# Editing a minibinder against a thioredoxin family protein

The target, a thioredoxin family protein: MRELKSIEEFQVEKNKGKTIFFFTADWCGDCVYIKPVMPEIEAAHPDFTFIQVDRDEFIDLCGELSIMGIPSFVAFENGKETGRFVNKDRKTQAEIESFIKNLA

The starting binder, a helical miniprotein of 92 residues: SLNDTNKELKKILRRIIKALKKKKNDPKLSKKHRKKAETYLAAVEQYEEHEKFNEKQQRSILKVLKRIFGHFPKLSKDAKKALDEVVKILNQ

Predicted starting complex, target first:
């Protein structure tokens, strides 16, 4: 999964079509649990750009977005937030797929 | 040792949690600063829930703690001193 490099890139990418930001960190055991399934999820949703965001590196961005726990997902389409799956709980592949399918 | 820095880091996290809980509810702070305190509290609480950190994870957490003290330099004198000591040990 592509990693976010800067705040400027975040602003650009949220305005390009359909984008899902995945908020994560290496110390996060629940994030490590879902990491192996992310390639399959990406392959199933080729209309989305998936971007991984390090919560520690981008902690102030997370504050602006009200992301208070990880692993979390926020979806944008052409600069508008279309949905979010935000909490600190472990998430399953089925739950993430359901979240993506229910995006408006 | 790694176990010693892990124990010190956990103590630092608990002190910072206590101080940030006061900051996020301090009516004399600007709304922006209270939101920063809330954001940092959520992060530090999630770290504190984790039992152990390897050296790479400790270094990542220390970067966040340094950022917290950048925004709240007088948050906790004792926690800042302990943080500086842990950084010194890990940089040896």
């Amino acid at each position: 999964m592509r990693e976010l490099k800067s705040i400027e890139e975040f602003q650009v990418e949220k305005n390009k079509g359909k984008t899902i930001f995945f908020f994560t960190a290496d110390w996060c055991g629940d994030c490590v649990y879902i990491k192996p399934v992310m390639p399959e999820i990406e392959a199933a949703h080729p209309d989305f750009t998936f971007i991984q965001v390090d919560r520690d590196e981008f902690i102030d961005l997370c504050g602006e977005l009200s992301i208070m726990g990880i692993p979390s997902f926020v979806a944008f389409e052409n600069g508008k937030e279309t949905g979010r799956f935000v909490n600190k709980d472990r998430k399953t592949q089925a739950e993430i797929e359901s979240f993506i399918k229910n995006l408006a | 040792s790694l176990n010693d820095t892990n124990k010190e880091l956990k103590k630092i996290l608990r002190r910072i949690i206590k101080a940030l809980k006061k900051k996020k509810n301090d009516p004399k702070l600007s709304k922006k600063h209270r939101k920063k305190a809330e954001t940092y509290l959520a992060a530090v609480e999630q770290y504190e829930e984790h039992e152990k950190f390897n050296e790479k994870q400790q270094r990542s957490i220390l970067k966040v703690l340094k950022r917290i003290f950048g925004h709240f330099p007088k948050l906790s004198k004792d926690a800042k001193k302990a943080l500086d000591e842990v950084v010194k040990i890990l940089n040896q």

The site lay mostly on target loops and an adjoining helix. It offered nonpolar surface at Trp27, Ile59 and Met68, negative charge at Asp26, Asp54, Asp56 and Asp60, and positive charge at Arg55 and Lys88. The binder faced it with its second and third helices and the loop between them.

Every structure and every verdict on binding here came from computation, with nothing measured. Each design was compared with its parent, the best design up to that point.

## Arg67→Asn

It would seem from the prediction that Arg67→Asn left affinity for the target far lower. On the binder's third helix, Arg67 had formed a salt bridge with target Asp60. The shorter, neutral asparagine lay against target Ile59 instead, probably a poor exchange for the charge pair. The edit was dropped.

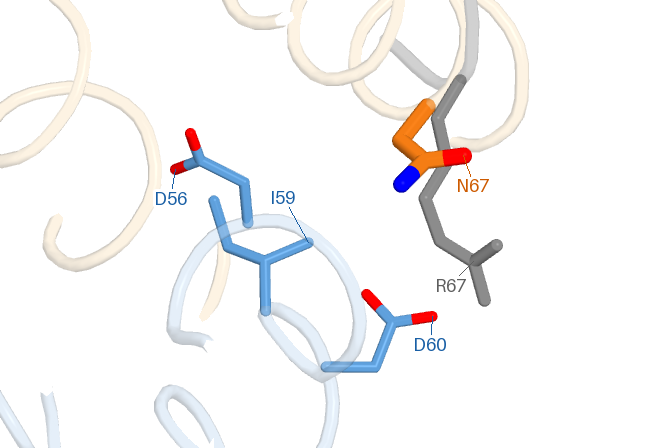
Arg67→Asn, with the old side chain in gray, the new one in orange, and target Asp56, Ile59 and Asp60 in blue. Dashes in these pictures mark polar contacts in a single prediction; the description keeps to bonds found in a majority of the models.

## Lys35→Leu and Lys36→Ala

Here Lys35→Leu and Lys36→Ala kept predicted binding about steady. On the second helix, position 35 traded a hydrogen bond to target Ser66 for contact with target Gly63, and position 36 lost its salt bridge to target Asp60. Neither lysine appeared essential, but the parent stayed.

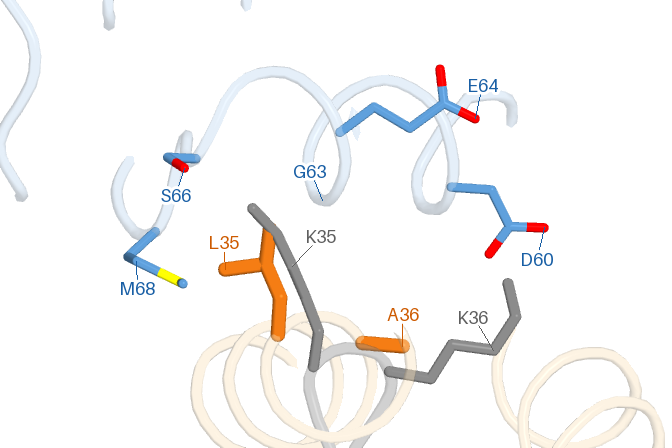
Lys35→Leu and Lys36→Ala beside target Asp60, Gly63 and Ser66.

## Ser60→His and Arg67→Lys

The Ser60→His, Arg67→Lys form of the binder was predicted to grip the target about as tightly. Histidine gave up the serine's hydrogen bond to target Asp56, while lysine preserved the bridge to target Asp60, supporting the idea that positive charge mattered at 67. Neither edit was kept.

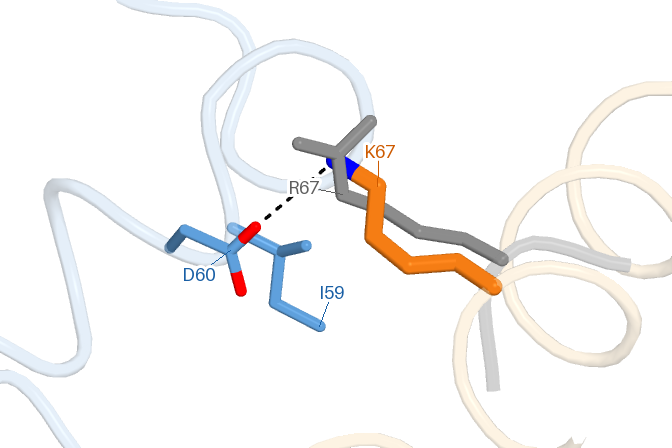
Arg67→Lys beside target Ile59 and Asp60.

## Ser60→Arg and Ile61→Val

According to the prediction, Ser60→Arg and Ile61→Val made the binder better at holding the target. On the third helix, position 60 exchanged its hydrogen bond to target Asp56 for a salt bridge with target Asp26, previously the partner of binder Lys56. Position 61 made no lasting target contact in either form. A long, positive side chain plausibly suited this acidic patch, though the edits were not tested separately. This design became the parent.

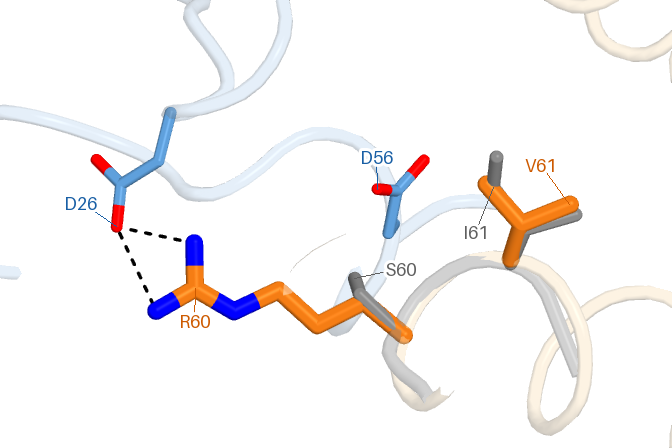
Ser60→Arg and Ile61→Val with target Asp26 and Asp56.

## Ala43→Thr

Ala43→Thr seemed to leave computed affinity lower. The alanine, on the second helix, had only grazed target Arg55 and Ile59, whereas threonine rested against both. The added contact did not explain the loss, and the parent was retained.

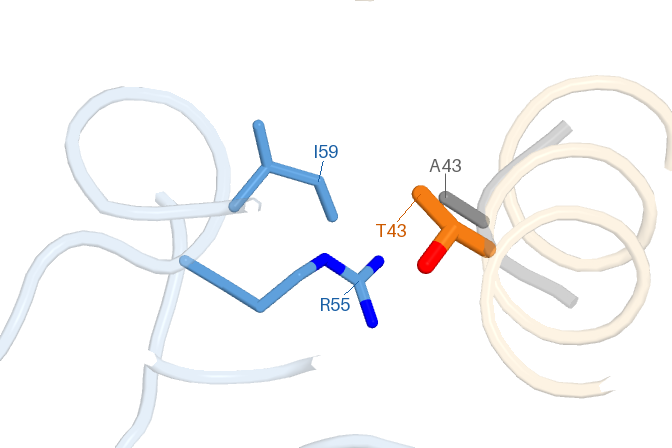
Ala43→Thr beside target Arg55 and Ile59.

## Tyr40→Ile and Ala43→Ser

Together, Tyr40→Ile and Ala43→Ser lowered predicted binding. Binder Tyr40 had lain against target Ile59 and hydrogen-bonded to target Asp60, and isoleucine did neither. Ser43 gained a hydrogen bond to target Arg55, perhaps too little to offset the missing ring. Both edits were discarded.

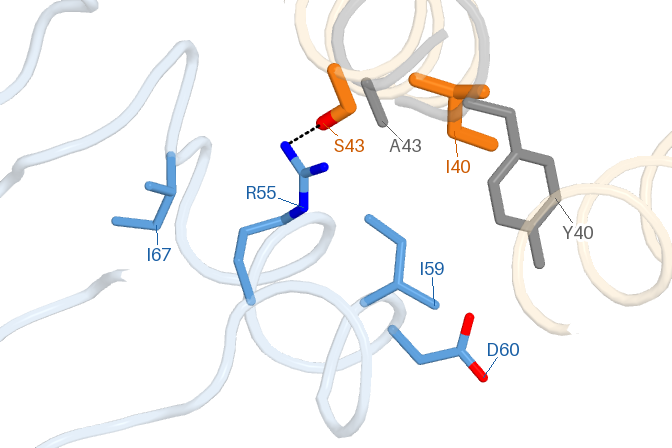
Tyr40→Ile and Ala43→Ser with target Arg55, Ile59 and Asp60.

## Arg60→Lys

The Arg60→Lys form held the target about as tightly in the model. Lysine maintained the salt bridge to target Asp26 and also reached target Asp54, suggesting that either positive side chain could serve this patch. Arginine stayed.

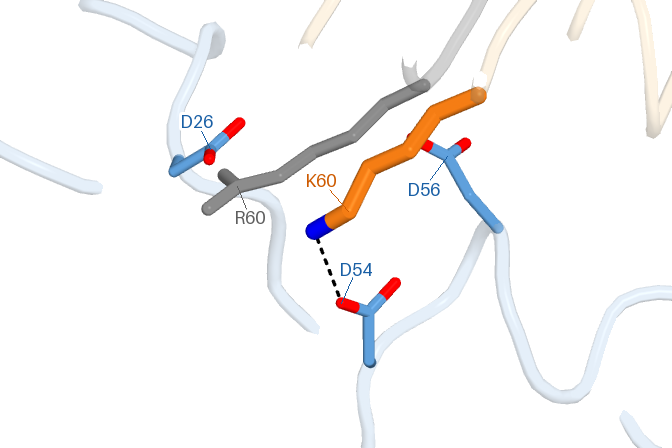
Arg60→Lys with target Asp26, Asp54 and Asp56.

## Gln46→Met and Tyr47→Arg

By the prediction, Gln46→Met and Tyr47→Arg made the binder worse at holding the target. Both second-helix positions still touched target Trp27, but methionine lost the glutamine's hydrogen bond to the backbone of target Ile70. Arginine replaced the tyrosine's hydrogen bond to target Asp56 with a salt bridge. Binder Phe53 and Gln57 also came away from Trp27, so the pair may have disturbed the fit around that ring. The parent stood.

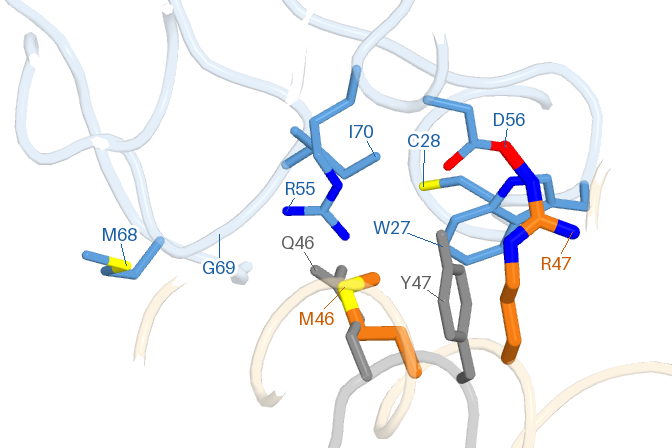
Gln46→Met and Tyr47→Arg with target Trp27, Asp56 and Ile70.

## Lys36→Leu and Val64→Ala

It appeared that Lys36→Leu and Val64→Ala left modelled affinity higher. Leucine gave up the lysine's salt bridge to target Asp60 and settled against target Gly63, where the lack of a side chain can let a nonpolar group approach the backbone. On the third helix, Ala64 touched target Ile59 as well as Asp56. Binder Thr39 and Ala43 gained contact with target Ser66 and Arg55, respectively, suggesting closer seating of the helices. Both edits were carried forward, their separate contributions unknown.

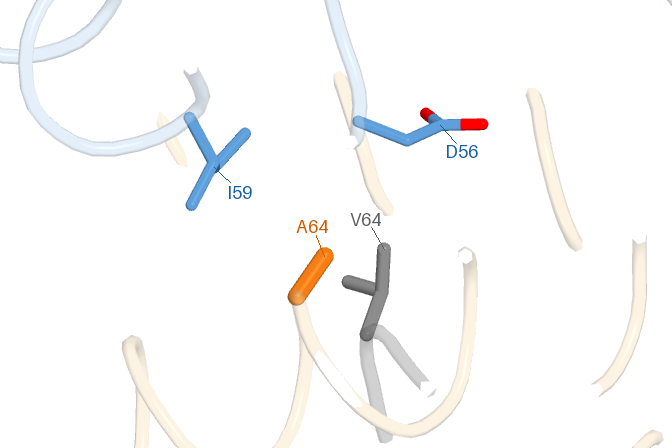
Val64→Ala beside target Asp56 and Ile59.

## Ala43→Thr on the new parent

Here Ala43→Thr raised predicted binding. Threonine lay against target Arg55, as alanine had in this parent. Binder Tyr40 lost its hydrogen bond to target Asp60 and took over contact with target Gly63 from binder Thr39. These shifts offered no clear explanation, but the same edit had hurt before Leu36 and Ala64 arrived, so its value apparently depended on its surroundings. This design became the parent.

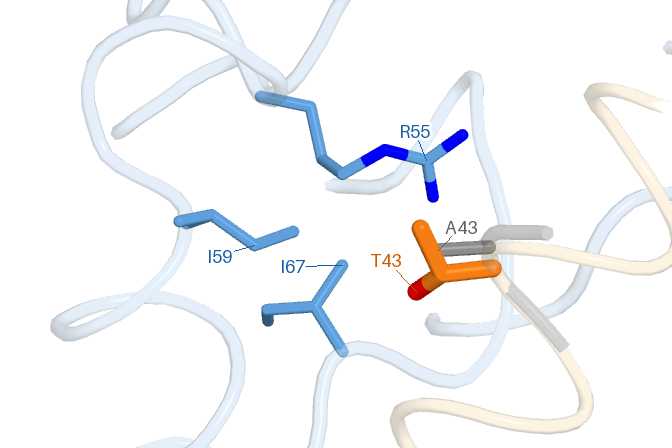
Ala43→Thr with target Arg55, Ile59 and Ile67.

## Thr39→Glu and Thr43→Ile

The Thr39→Glu, Thr43→Ile form was predicted to grip the target far less tightly. Glutamate added a hydrogen bond to target Ser66, and isoleucine added contact with target Ile59. However, binder Gln46 lost its bond to the target Ile70 backbone, and binder Glu49 its bridge to target Lys88. The larger side chains may have displaced the rest of the second helix. Neither was kept.

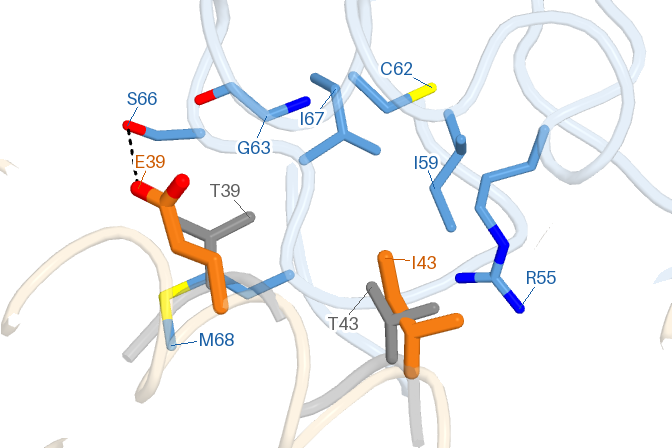
Thr39→Glu and Thr43→Ile with target Arg55, Ile59, Ser66 and Met68.

## Glu38→Lys and His50→Lys

According to the model, Glu38→Lys and His50→Lys made the binder worse at holding the target. On the second helix, Lys38 only brushed target Met68, where glutamate had rested. In the loop, Lys50 kept the histidine's packing and backbone hydrogen bond with target Trp27, but binder Gln57 lost contact with target Asp26. The parent was unchanged.

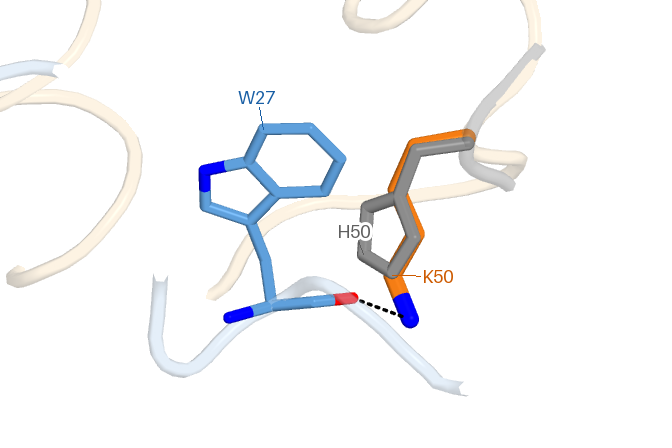
His50→Lys beside target Trp27.

## Glu38→Lys and Asp84→Glu

It would seem that Glu38→Lys and Asp84→Glu left predicted affinity about where it was. Lys38 again drew back from target Met68, and position 84, on the fourth helix, had no stable target contact before or after. This pointed to His50→Lys as the likelier cause of the previous loss, perhaps because a ring fitted target Trp27 better. Neither edit was adopted.

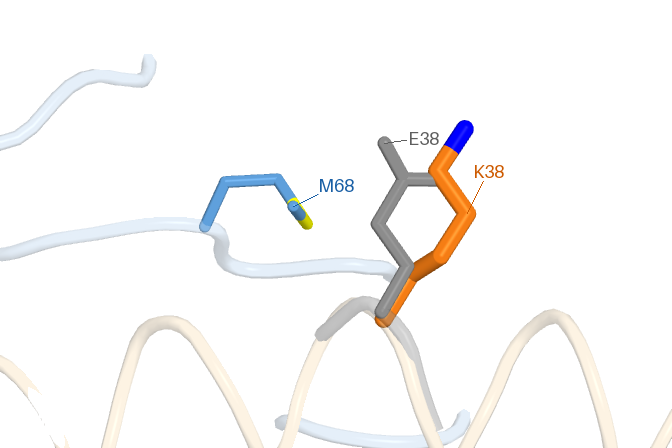
Glu38→Lys beside target Met68.

## Lys35→Gln and Tyr47→His

In this design, Lys35→Gln and Tyr47→His kept computed binding roughly steady. Position 35 lost only a glancing contact with target Ser66. Histidine reproduced the tyrosine's packing against target Trp27 and Asp56 and its hydrogen bond to the latter, suggesting that another polar ring could fill the role. The parent remained.

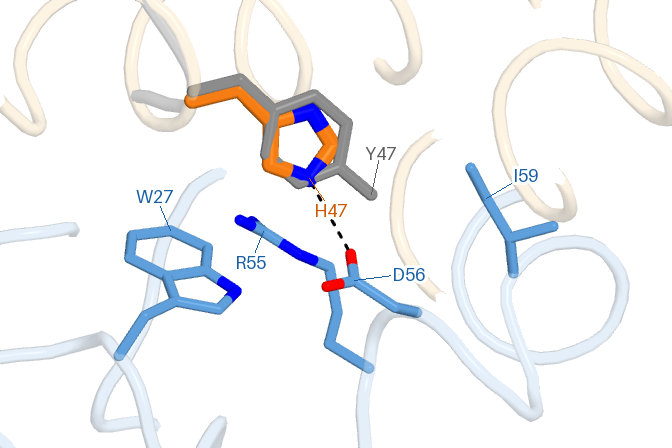
Tyr47→His with target Trp27 and Asp56.

## Thr39→Val and Gln57→Lys

With Thr39→Val and Gln57→Lys, the binder was expected to grip the target far less tightly. Valine kept the threonine's contacts with target Ser66 and Met68 and added Gly63. On the third helix, Lys57 stayed against target Asp26 and Trp27 but lost the glutamine's hydrogen bond to Asp26, forming no salt bridge in return. That bond or the threonine's hydroxyl may have mattered, though the contacts hardly explained so large a fall. Both edits were dropped.

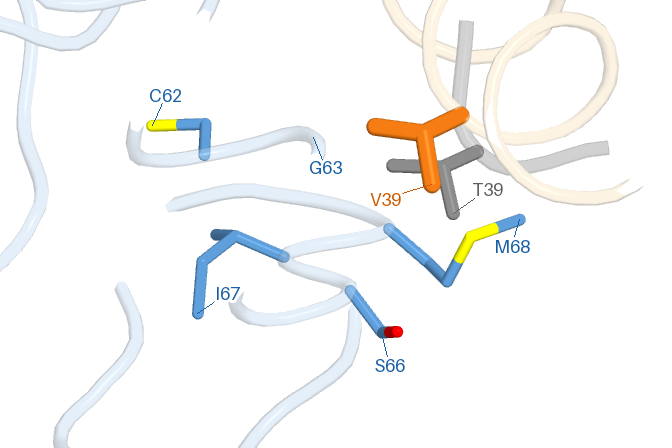
Thr39→Val with target Gly63, Ser66 and Met68.

## Tyr40→Phe

According to the prediction, Tyr40→Phe made the binder no better or worse at holding the target. Phenylalanine lost contact with target Gly63 but stayed on target Ile59, so the hydroxyl seemed dispensable in this parent. Tyrosine was retained.

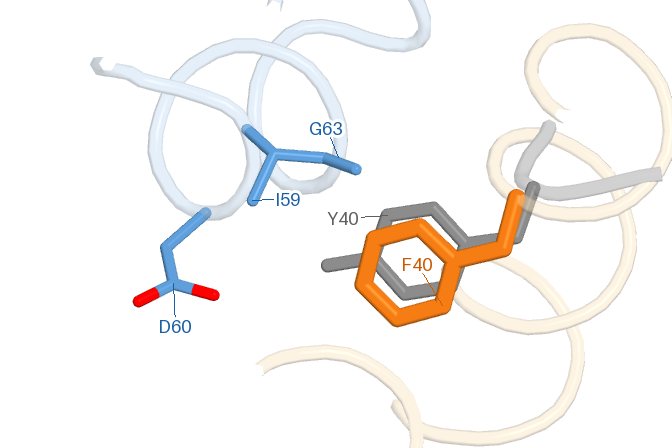
Tyr40→Phe with target Ile59, Asp60 and Gly63.

## Lys35→Asp and Gln46→Glu

Lys35→Asp and Gln46→Glu appeared to leave predicted affinity far lower. Position 35 remained peripheral, skimming target Met68 instead of Ser66. Glu46 formed a salt bridge with target Arg55 but lost the glutamine's contact with target Trp27 and its bond to the target Ile70 backbone. Since position 35 had tolerated other edits, the loss of the amide at 46 was the likelier cause, though it was not isolated. The parent was kept.

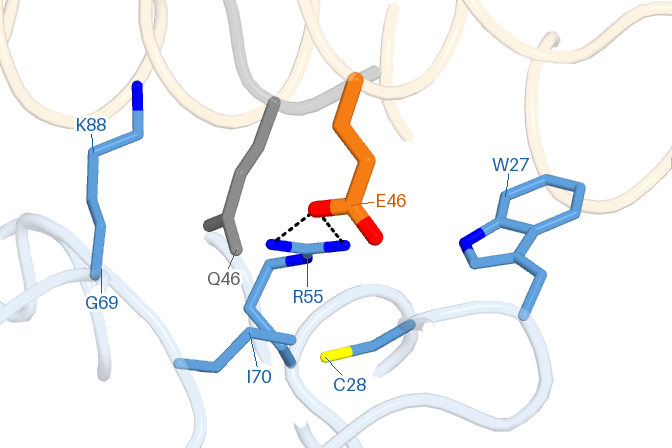
Gln46→Glu with target Trp27, Arg55 and Ile70.

## The final design

The best design overall: SLNDTNKELKKILRRIIKALKKKKNDPKLSKKHRKLAETYLATVEQYEEHEKFNEKQQRRVLKALKRIFGHFPKLSKDAKKALDEVVKILNQ

It carried Lys36→Leu, Ala43→Thr, Ser60→Arg, Ile61→Val and Val64→Ala. Its predicted binding was far better than that of the starting binder, and its interface was modelled with confidence.

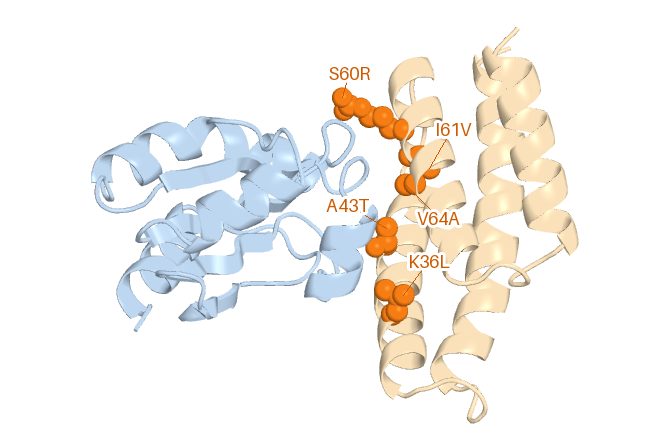
The final complex, with the target in pale blue, the binder in pale orange, and side chains that differ from the start as orange spheres.

## What this target wants from a binder

The predictions favored positive side chains along the binder's third helix, facing the target's aspartates. Arginine or lysine served at position 60, near target Asp26 and Asp54, and at 67, opposite target Asp60.

Around target Trp27, they favored keeping binder Gln46, His50 and Gln57, with a hydrogen-bonding ring at 47. Along the target helix, they favored an aromatic ring at binder position 40, Leu36 paired with a small Ala64, and Thr39 beside target Ser66 and Met68. Thr43 helped only once Leu36 and Ala64 were present. Many of these preferences were inferred from paired edits.

The changes to avoid, by these predictions, were a short neutral residue at 67, added bulk at 39 and 43 together, and combinations that broke the bond from binder Gln46 to the target backbone. An extra contact or salt bridge was no guarantee of better predicted binding when the surrounding fit changed with it.